The target is the cell wall galactomannoprotein of Ophiocordyceps sinensis.

Target sequence: MKLFAPIALCLASSVFAAPNIDPTDSFVMAEVMSSIQSAVDSFAATVSDIPNKGTNDLTTKGKALASTIKSGATRVQSSPSLPLDQALKLVPEFDKVQDRVTSVEKELFAQLPAIQAAEQCVPVRNMVEEILQSTMDCLEVALPKIPALGQPLATMKIAEVTKTLHNMKDDFAPGKC

Starting minibinder sequence: PSEAEERIKELMQEYVEAKKNGDEEGAERVKEEIKEEAYRHGLNVEELVKILINHMPKSEEGSAIVVDLILELIEEEQ

Structure prediction before any mutation:
């Protein structure tokens, strides 16, 4: 309150009312987030398994991840805007994905010698570019679905994941890989 | 950032730590302090929620705790 108020009014607005008490209400952005999480986990497993199985499945799984993200973007583009309570519930899920992507970037970079030895620098570089571009396209269509109150936070989280993916691209740049 | 925003950010961090430690009574006391601080500065629920969103923890656990706090604050207003 910009005024000197004796009112115990730290909570003020039905604008934030959360009418949705049914967590089984299937909305597109939550389903897309879940499918991307699964694809990231599958890709991460392939990266972790490089010492045992080499790079055989690496670019195939990375391209499958990019394809999952592209399919998700199409679904999100045609979906309705999210109410604030549903957008907020996605925040921890997005943070989980961000942590996973950060871990994958570090693990993939640690495998740079194995990737070089297998002569896979160009395929991996192309894979990372596909993942980066599909992610940027998906986030571009997702951001307008977020309520105005959540836009600054969403913008910051987009910048963080985009930075991590640019780091992954830089890890395998010509001259390094 | 205002002094109110800085104080609410500090209280939010205390709330997160209390919840992480399983200190439900401590968390409830800090939640009441957040409400009192907002009242002291004439902030409505939308303004309070905006501050909490703008200082959202980056971790999955921390953000889940703050999201739950925000949803509780919104629900209690109704």
């Amino acid at each position: 309150m910009k005024l000197f108020a004796p009112i115990a009014l730290c909570l003020a607005s039905s604008v934030f009312a959360a009418p949705n008490i049914d967590p089984t209400d299937s909305f597109v952005m939550a389903e897309v987030m879940s499918s991307i999480q699964s694809a990231v986990d599958s890709f991460a497993a392939t990266v972790s398994d490089i010492p045992n199985k080499g790079t055989n499945d690496l670019t195939t799984k990375g391209k499958a991840l990019a394809s999952t993200i592209k399919s998700g973007a199409t679904r999100v583009q045609s979906s309705p805007s999210l109410p604030l309570d549903q957008a907020l519930k996605l925040v921890p899920e997005f943070d989980k994905v961000q942590d996973r992507v950060t871990s994958v970037e570090k693990e993939l970079f640690a495998q740079l010698p194995a990737i070089q030895a297998a002569e896979q620098c160009v395929p991996v570089r192309n894979m990372v570019e596909e993942i980066l571009q599909s992610t940027m396209d998906c986030l571009e269509v997702a951001l307008p679905k977020i309520p105005a109150l959540g836009q600054p936070l969403a913008t910051m989280k987009i910048a963080e994941v985009t930075k991590t993916l640019h780091n992954m691209k830089d890890d395998f740049a010509p001259g390094k890989c | 950032p205002s002094e109110a925003e800085e104080r609410i950010k500090e209280l939010m961090q205390e709330y997160v730590e209390a919840k992480k430690n399983g200190d439900e009574e401590g968390a409830e006391r800090v939640k009441e302090e957040i409400k009192e601080e907002a009242y002291r500065h004439g902030l409505n629920v939308e303004e309070l929620v905006k501050i909490l969103i703008n200082h959202m923890p980056k971790s999955e656990e921390g953000s889940a705790i703050v999201v739950d706090l925000i949803l509780e604050l919104i629900e209690e207003e109704q």

Every structure and binding effect described here comes from prediction rather than measurement.

The first variant makes the edits E77F and Q78V at the binder's tail, where Glu77 and Gln78 graze the target's Leu9 and Ala17, respectively. Is binding predicted to drop?

Result: Yes, steeply, and no reliable pose emerges. Two hydrophobic side chains may suit this polar tail poorly, but neither can be blamed alone.

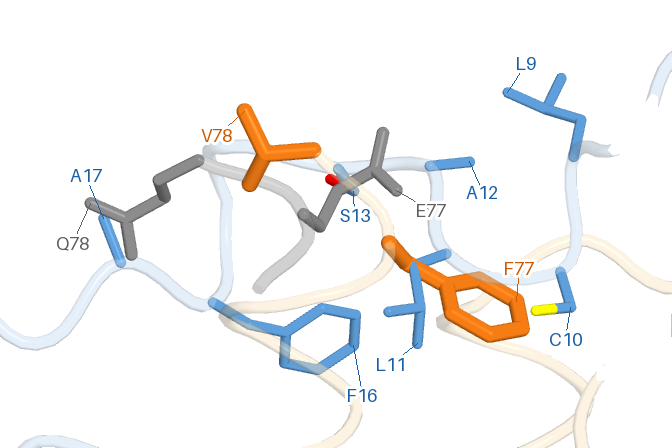
E77F and Q78V overlaid on the parent's pose, with old side chains gray, new ones orange and target residues, including Leu9 and Ala17, blue. In every panel, a dashed line is a polar contact in that particular model; the text goes by what most predictions agree on, which may be fewer bonds.

What is your verdict on Y39D with Q78Y: a help, a hindrance or neither? The binder's Tyr39, in helix 2, brushes target Pro6, and its Gln78 brushes target Ala17.

Result: A major hindrance to predicted binding. The binder cannot be placed with confidence, a loss that such faint original contacts do not explain.

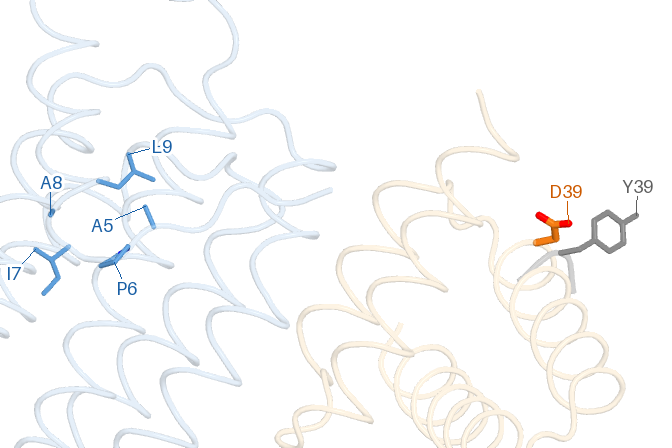
Y39D beside the target's Ala5 to Leu9.

Another variant replaces the same tyrosine along with the binder's Ser63, which hydrogen-bonds from helix 4 to target Asp95. Should Y39E with S63L be avoided?

Result: Yes, predicted binding falls sharply, leaving no trustworthy pose. Leucine cannot supply serine's hydrogen bond, a plausible cost, although both variants with an acid at position 39 fare badly.

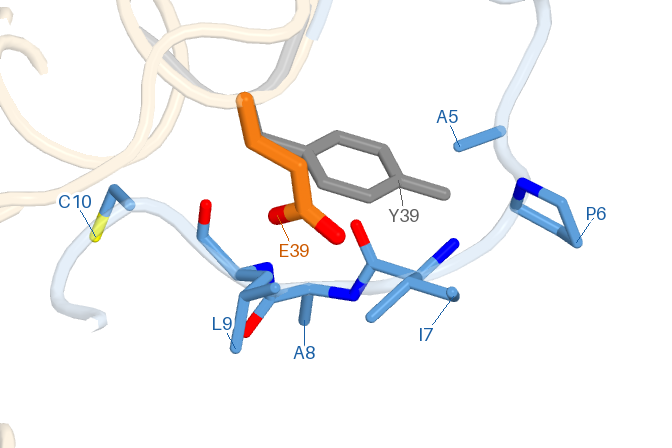
Y39E overlaid on the parent's pose, near target Pro6.

Ile53, in the binder's helix 3, nestles against the target's Leu88, Leu149 and Leu153. What is the binding outcome of I53L?

Result: A large predicted reduction. Leu53 keeps only Leu149, and the binder's Leu71 loses target Lys89. The two isomers are similarly hydrophobic, so this patch probably selects for isoleucine's shape, which branches closer to the backbone.

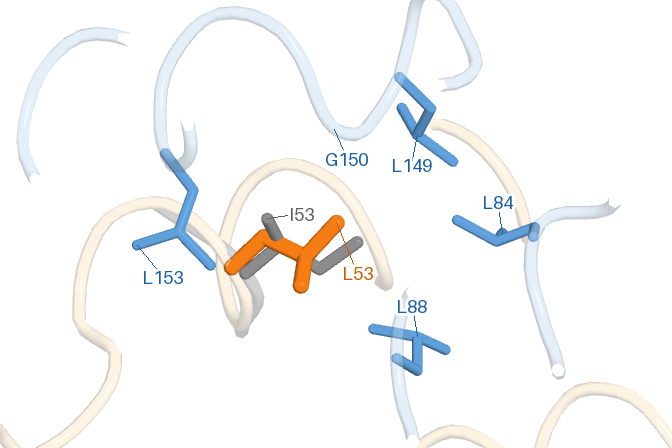
I53L among target Leu88, Leu149 and Leu153.

One turn away, the binder's Lys50 rests against target Leu149. Is K50A harmful or helpful to the complex?

Result: Very harmful, in the prediction. Ala50 hardly reaches Leu149, and the binder shifts. Lysine has a long hydrocarbon stem beneath its charge, which likely provides packing that a methyl group cannot.

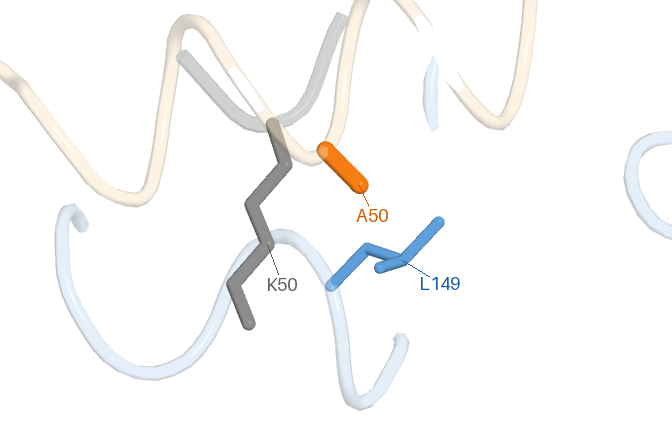
K50A beside target Leu149.

Assume N54S is introduced in helix 3, where the binder's Asn54 just meets target Pro152. Is binding predicted to drop?

Result: No, it is predicted to stay about level, and the edit is not kept. Ser54 has no lasting contact and the pose moves, suggesting that the touch on Pro152 is worth little.

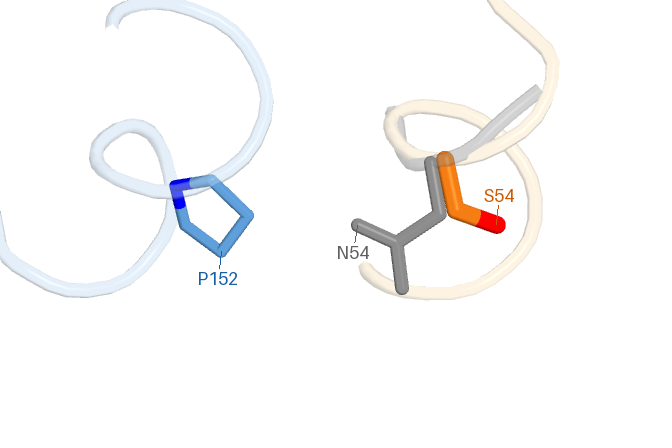
N54S beside target Pro152.

The binder's loop residue Asn44 has no stable partner on the target, while its Glu77 skims target Leu9. Would you call N44R with E77F a help, a hindrance or neither?

Result: A predicted hindrance. Neither new side chain settles on the target, the pose changes, and binder Ile74 loses target Phe16. Both variants containing E77F do worse, but neither tests it alone.

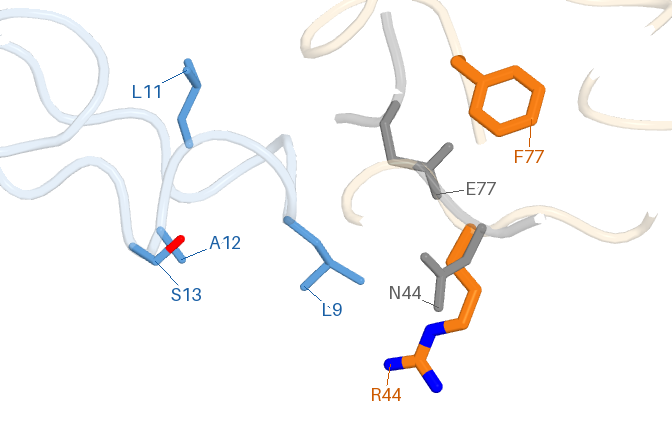
E77F and N44R, with target Leu9 and Leu11 to Ser13.

Ser59, in the binder's loop before helix 4, lightly touches target Asp95. Should S59N be avoided?

Result: No, it boosts predicted binding and joins the parent sequence. Asn59 touches Asp95 just as lightly, so the contacts do not explain the gain. Asparagine may better suit the turn into the helix.

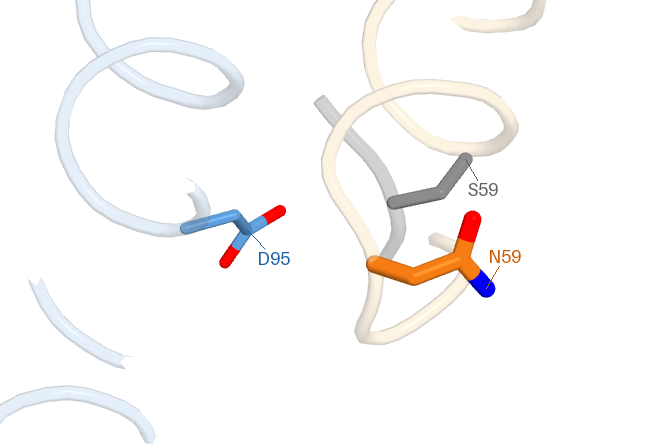
S59N beside target Asp95.

What happens to binding with L43E and N44S, at two binder loop positions that make no consistent contact with the target?

Result: No meaningful shift is predicted, and the parent sequence stands. Glu43 and Ser44 do not engage the target either, which probably explains why even a new charge is tolerated.

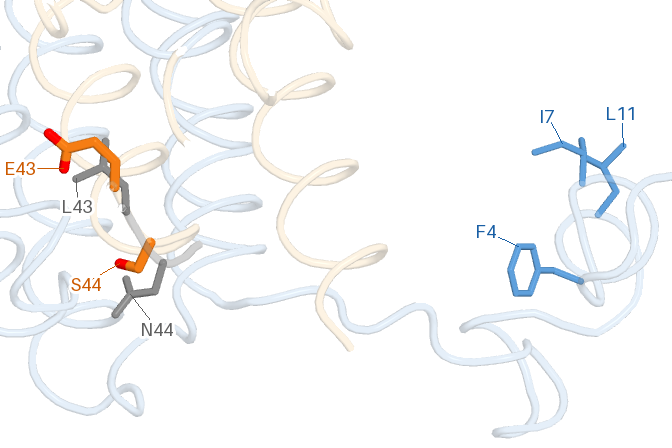
L43E and N44S, with target Phe4, Ile7 and Leu11.

The binder's loop residue Pro57 grazes target Asp95, and its Gln78 now has no regular partner. Is P57S with Q78D harmful or helpful?

Result: Strongly harmful to modelled binding. Neither replacement holds a contact, the binder moves, and its Glu60 leaves target Pro92. Proline's rigidity may organize the loop, though a cost from Asp78 cannot be excluded.

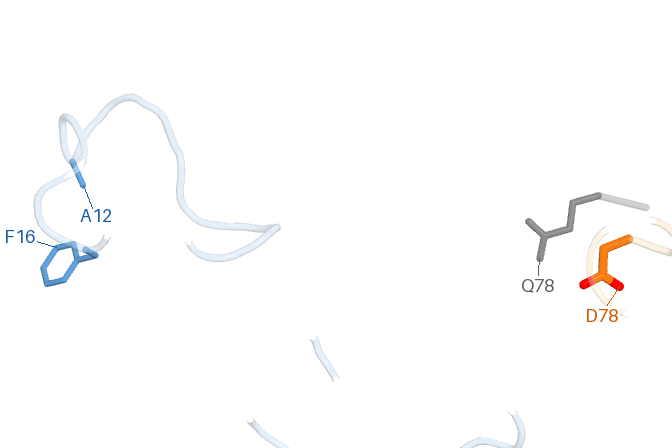
Q78D, with target Ala12 and Phe16.

Suppose E60A and I74M are both made in helix 4. The binder's Glu60 lies against target Pro92 and Lys96, while its Ile74 has no persistent contact in the current parent. Is binding predicted to drop?

Result: No, it is predicted to rise, and both edits enter the parent sequence. Ala60 sits against target Asp95 and Lys96, and Met74 reaches target Leu84. Alanine favors helices and removes a negative charge near Asp95, while flexible methionine extends the hydrophobic contact. Either or both could be responsible.

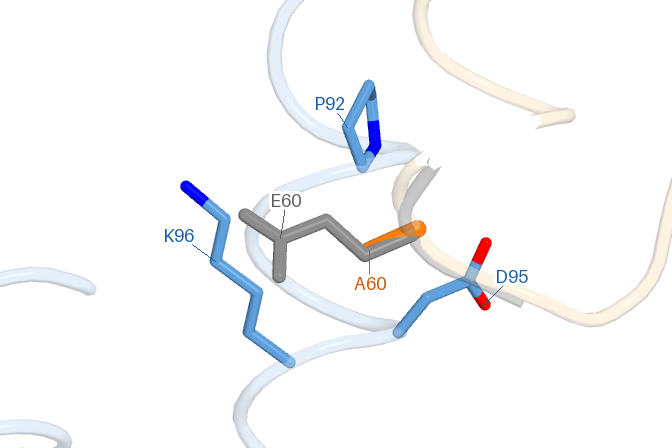
E60A beside target Pro92, Asp95 and Lys96.

In the same helix, the binder's Ile70 presses on target Leu88. How do you judge I70A: a help, a hindrance or neither?

Result: A severe hindrance to predicted binding. Ala70 scarcely reaches Leu88, and the interface rearranges. The binder's Asn54, Val67 and Leu71 gain contacts with target Leu149, Val91 and Leu88, respectively, but its Ile53, Met56 and Ala60 lose target Leu153, Val91 and Lys96. Isoleucine's bulk seems to keep the wider interface seated.

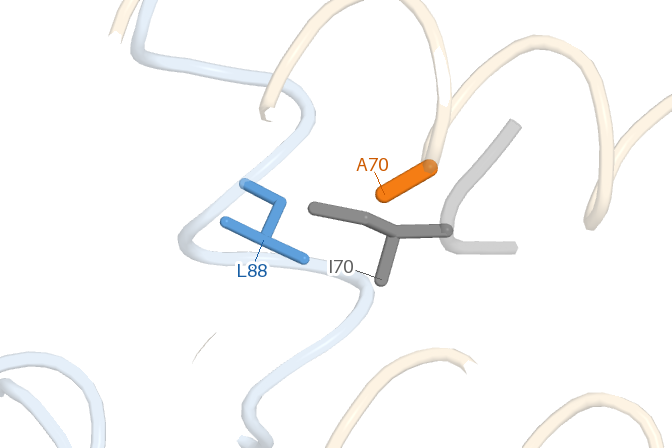
I70A beside target Leu88.

Should I53Y with A60L be avoided? The binder's Ile53 meets target Leu88, Leu149 and Leu153, and its Ala60 meets target Asp95 and Lys96.

Result: Yes, computed binding drops heavily, with no dependable pose. Tyrosine may be too large and polar for a site that disfavors even leucine, and Leu60 may crowd its charged neighbors. The two effects cannot be separated.

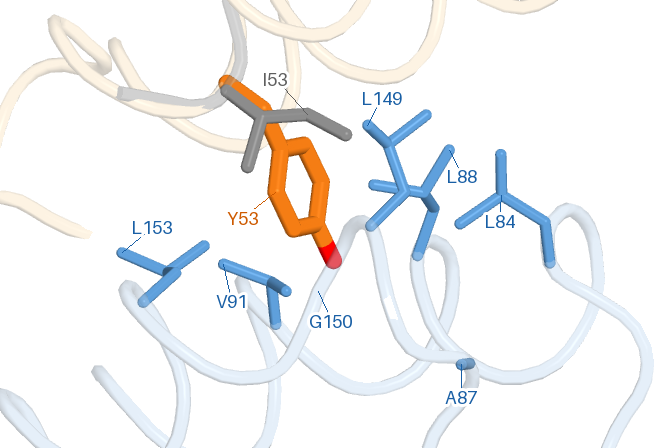
I53Y overlaid on the parent's pose, among target Leu88, Leu149 and Leu153.

The binder's Glu6, in helix 1, does not engage the target, whereas its loop residue Lys58 forms a salt bridge with target Glu160. What is the binding outcome of E6R with K58S?

Result: Little predicted change, so neither edit is carried forward. The pose shifts, and Ser58 only brushes target Asp95 and Lys157. The lost bridge may be worth little, as is common where water competes for the charges, unless Arg6 compensates.

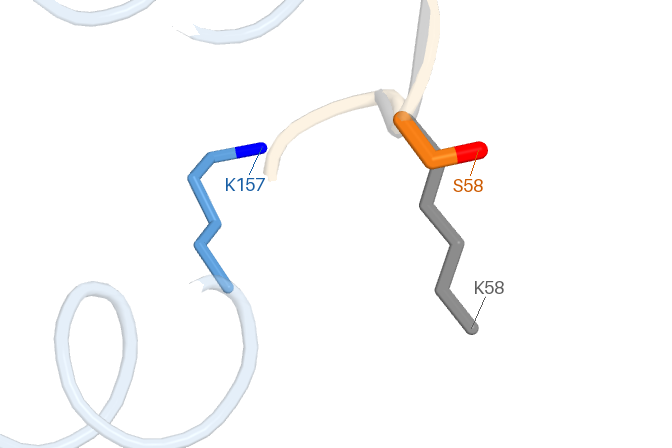
K58S near target Lys157, with the parent overlaid on the variant's pose.

In helix 4, the binder's Val67 leans on target Leu88 and Pro92, and its Leu71 on target Asp85 and Lys89. Does V67N with L71F harm or help the complex?

Result: It is predicted to do great harm, and no convincing pose remains. Asparagine would put a polar amide against a nonpolar surface, and phenylalanine may not fit leucine's space. Either could account for the loss.

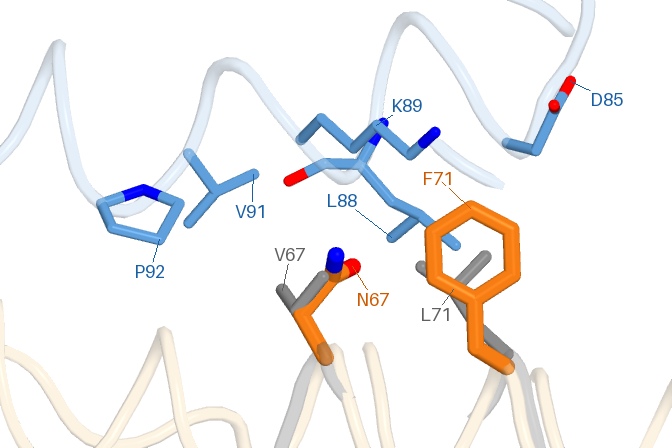
V67N and L71F overlaid on the parent's pose, near target Asp85, Leu88, Lys89 and Pro92.

The best design by predicted binding therefore carries S59N, E60A and I74M, and its interface is modelled with confidence.

Final sequence: PSEAEERIKELMQEYVEAKKNGDEEGAERVKEEIKEEAYRHGLNVEELVKILINHMPKNAEGSAIVVDLILELMEEEQ

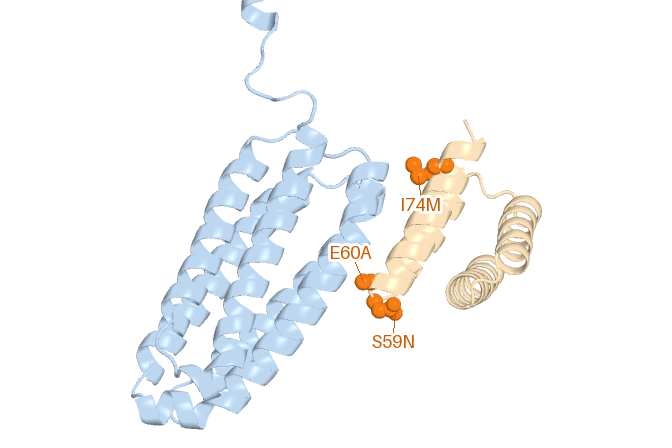
The final complex, with the target pale blue, the binder pale orange and the side chains from S59N, E60A and I74M as orange spheres.

So what does this target want? The predictions favor closely fitted nonpolar packing from the binder's helices 3 and 4. Single edits make the clearest case for Ile53 against target Leu88, Leu149 and Leu153, bulky Ile70 against target Leu88, and long Lys50 against target Leu149. The binder's Met56, Ala64, Val67, Leu71 and Met74 extend that surface, though none is tested alone. Around target Asp95, the favored design has small or neutral polar side chains: Asn59, Ala60 and the hydrogen-bonding Ser63.

The predictions argue against reshaping binder position 53 or trimming 50 or 70 to alanine. Paired edits suggest, less firmly, avoiding polarity at 67, an aromatic ring at 71, leucine at 60 or 63, and replacement of Tyr39, Pro57 or the last two residues.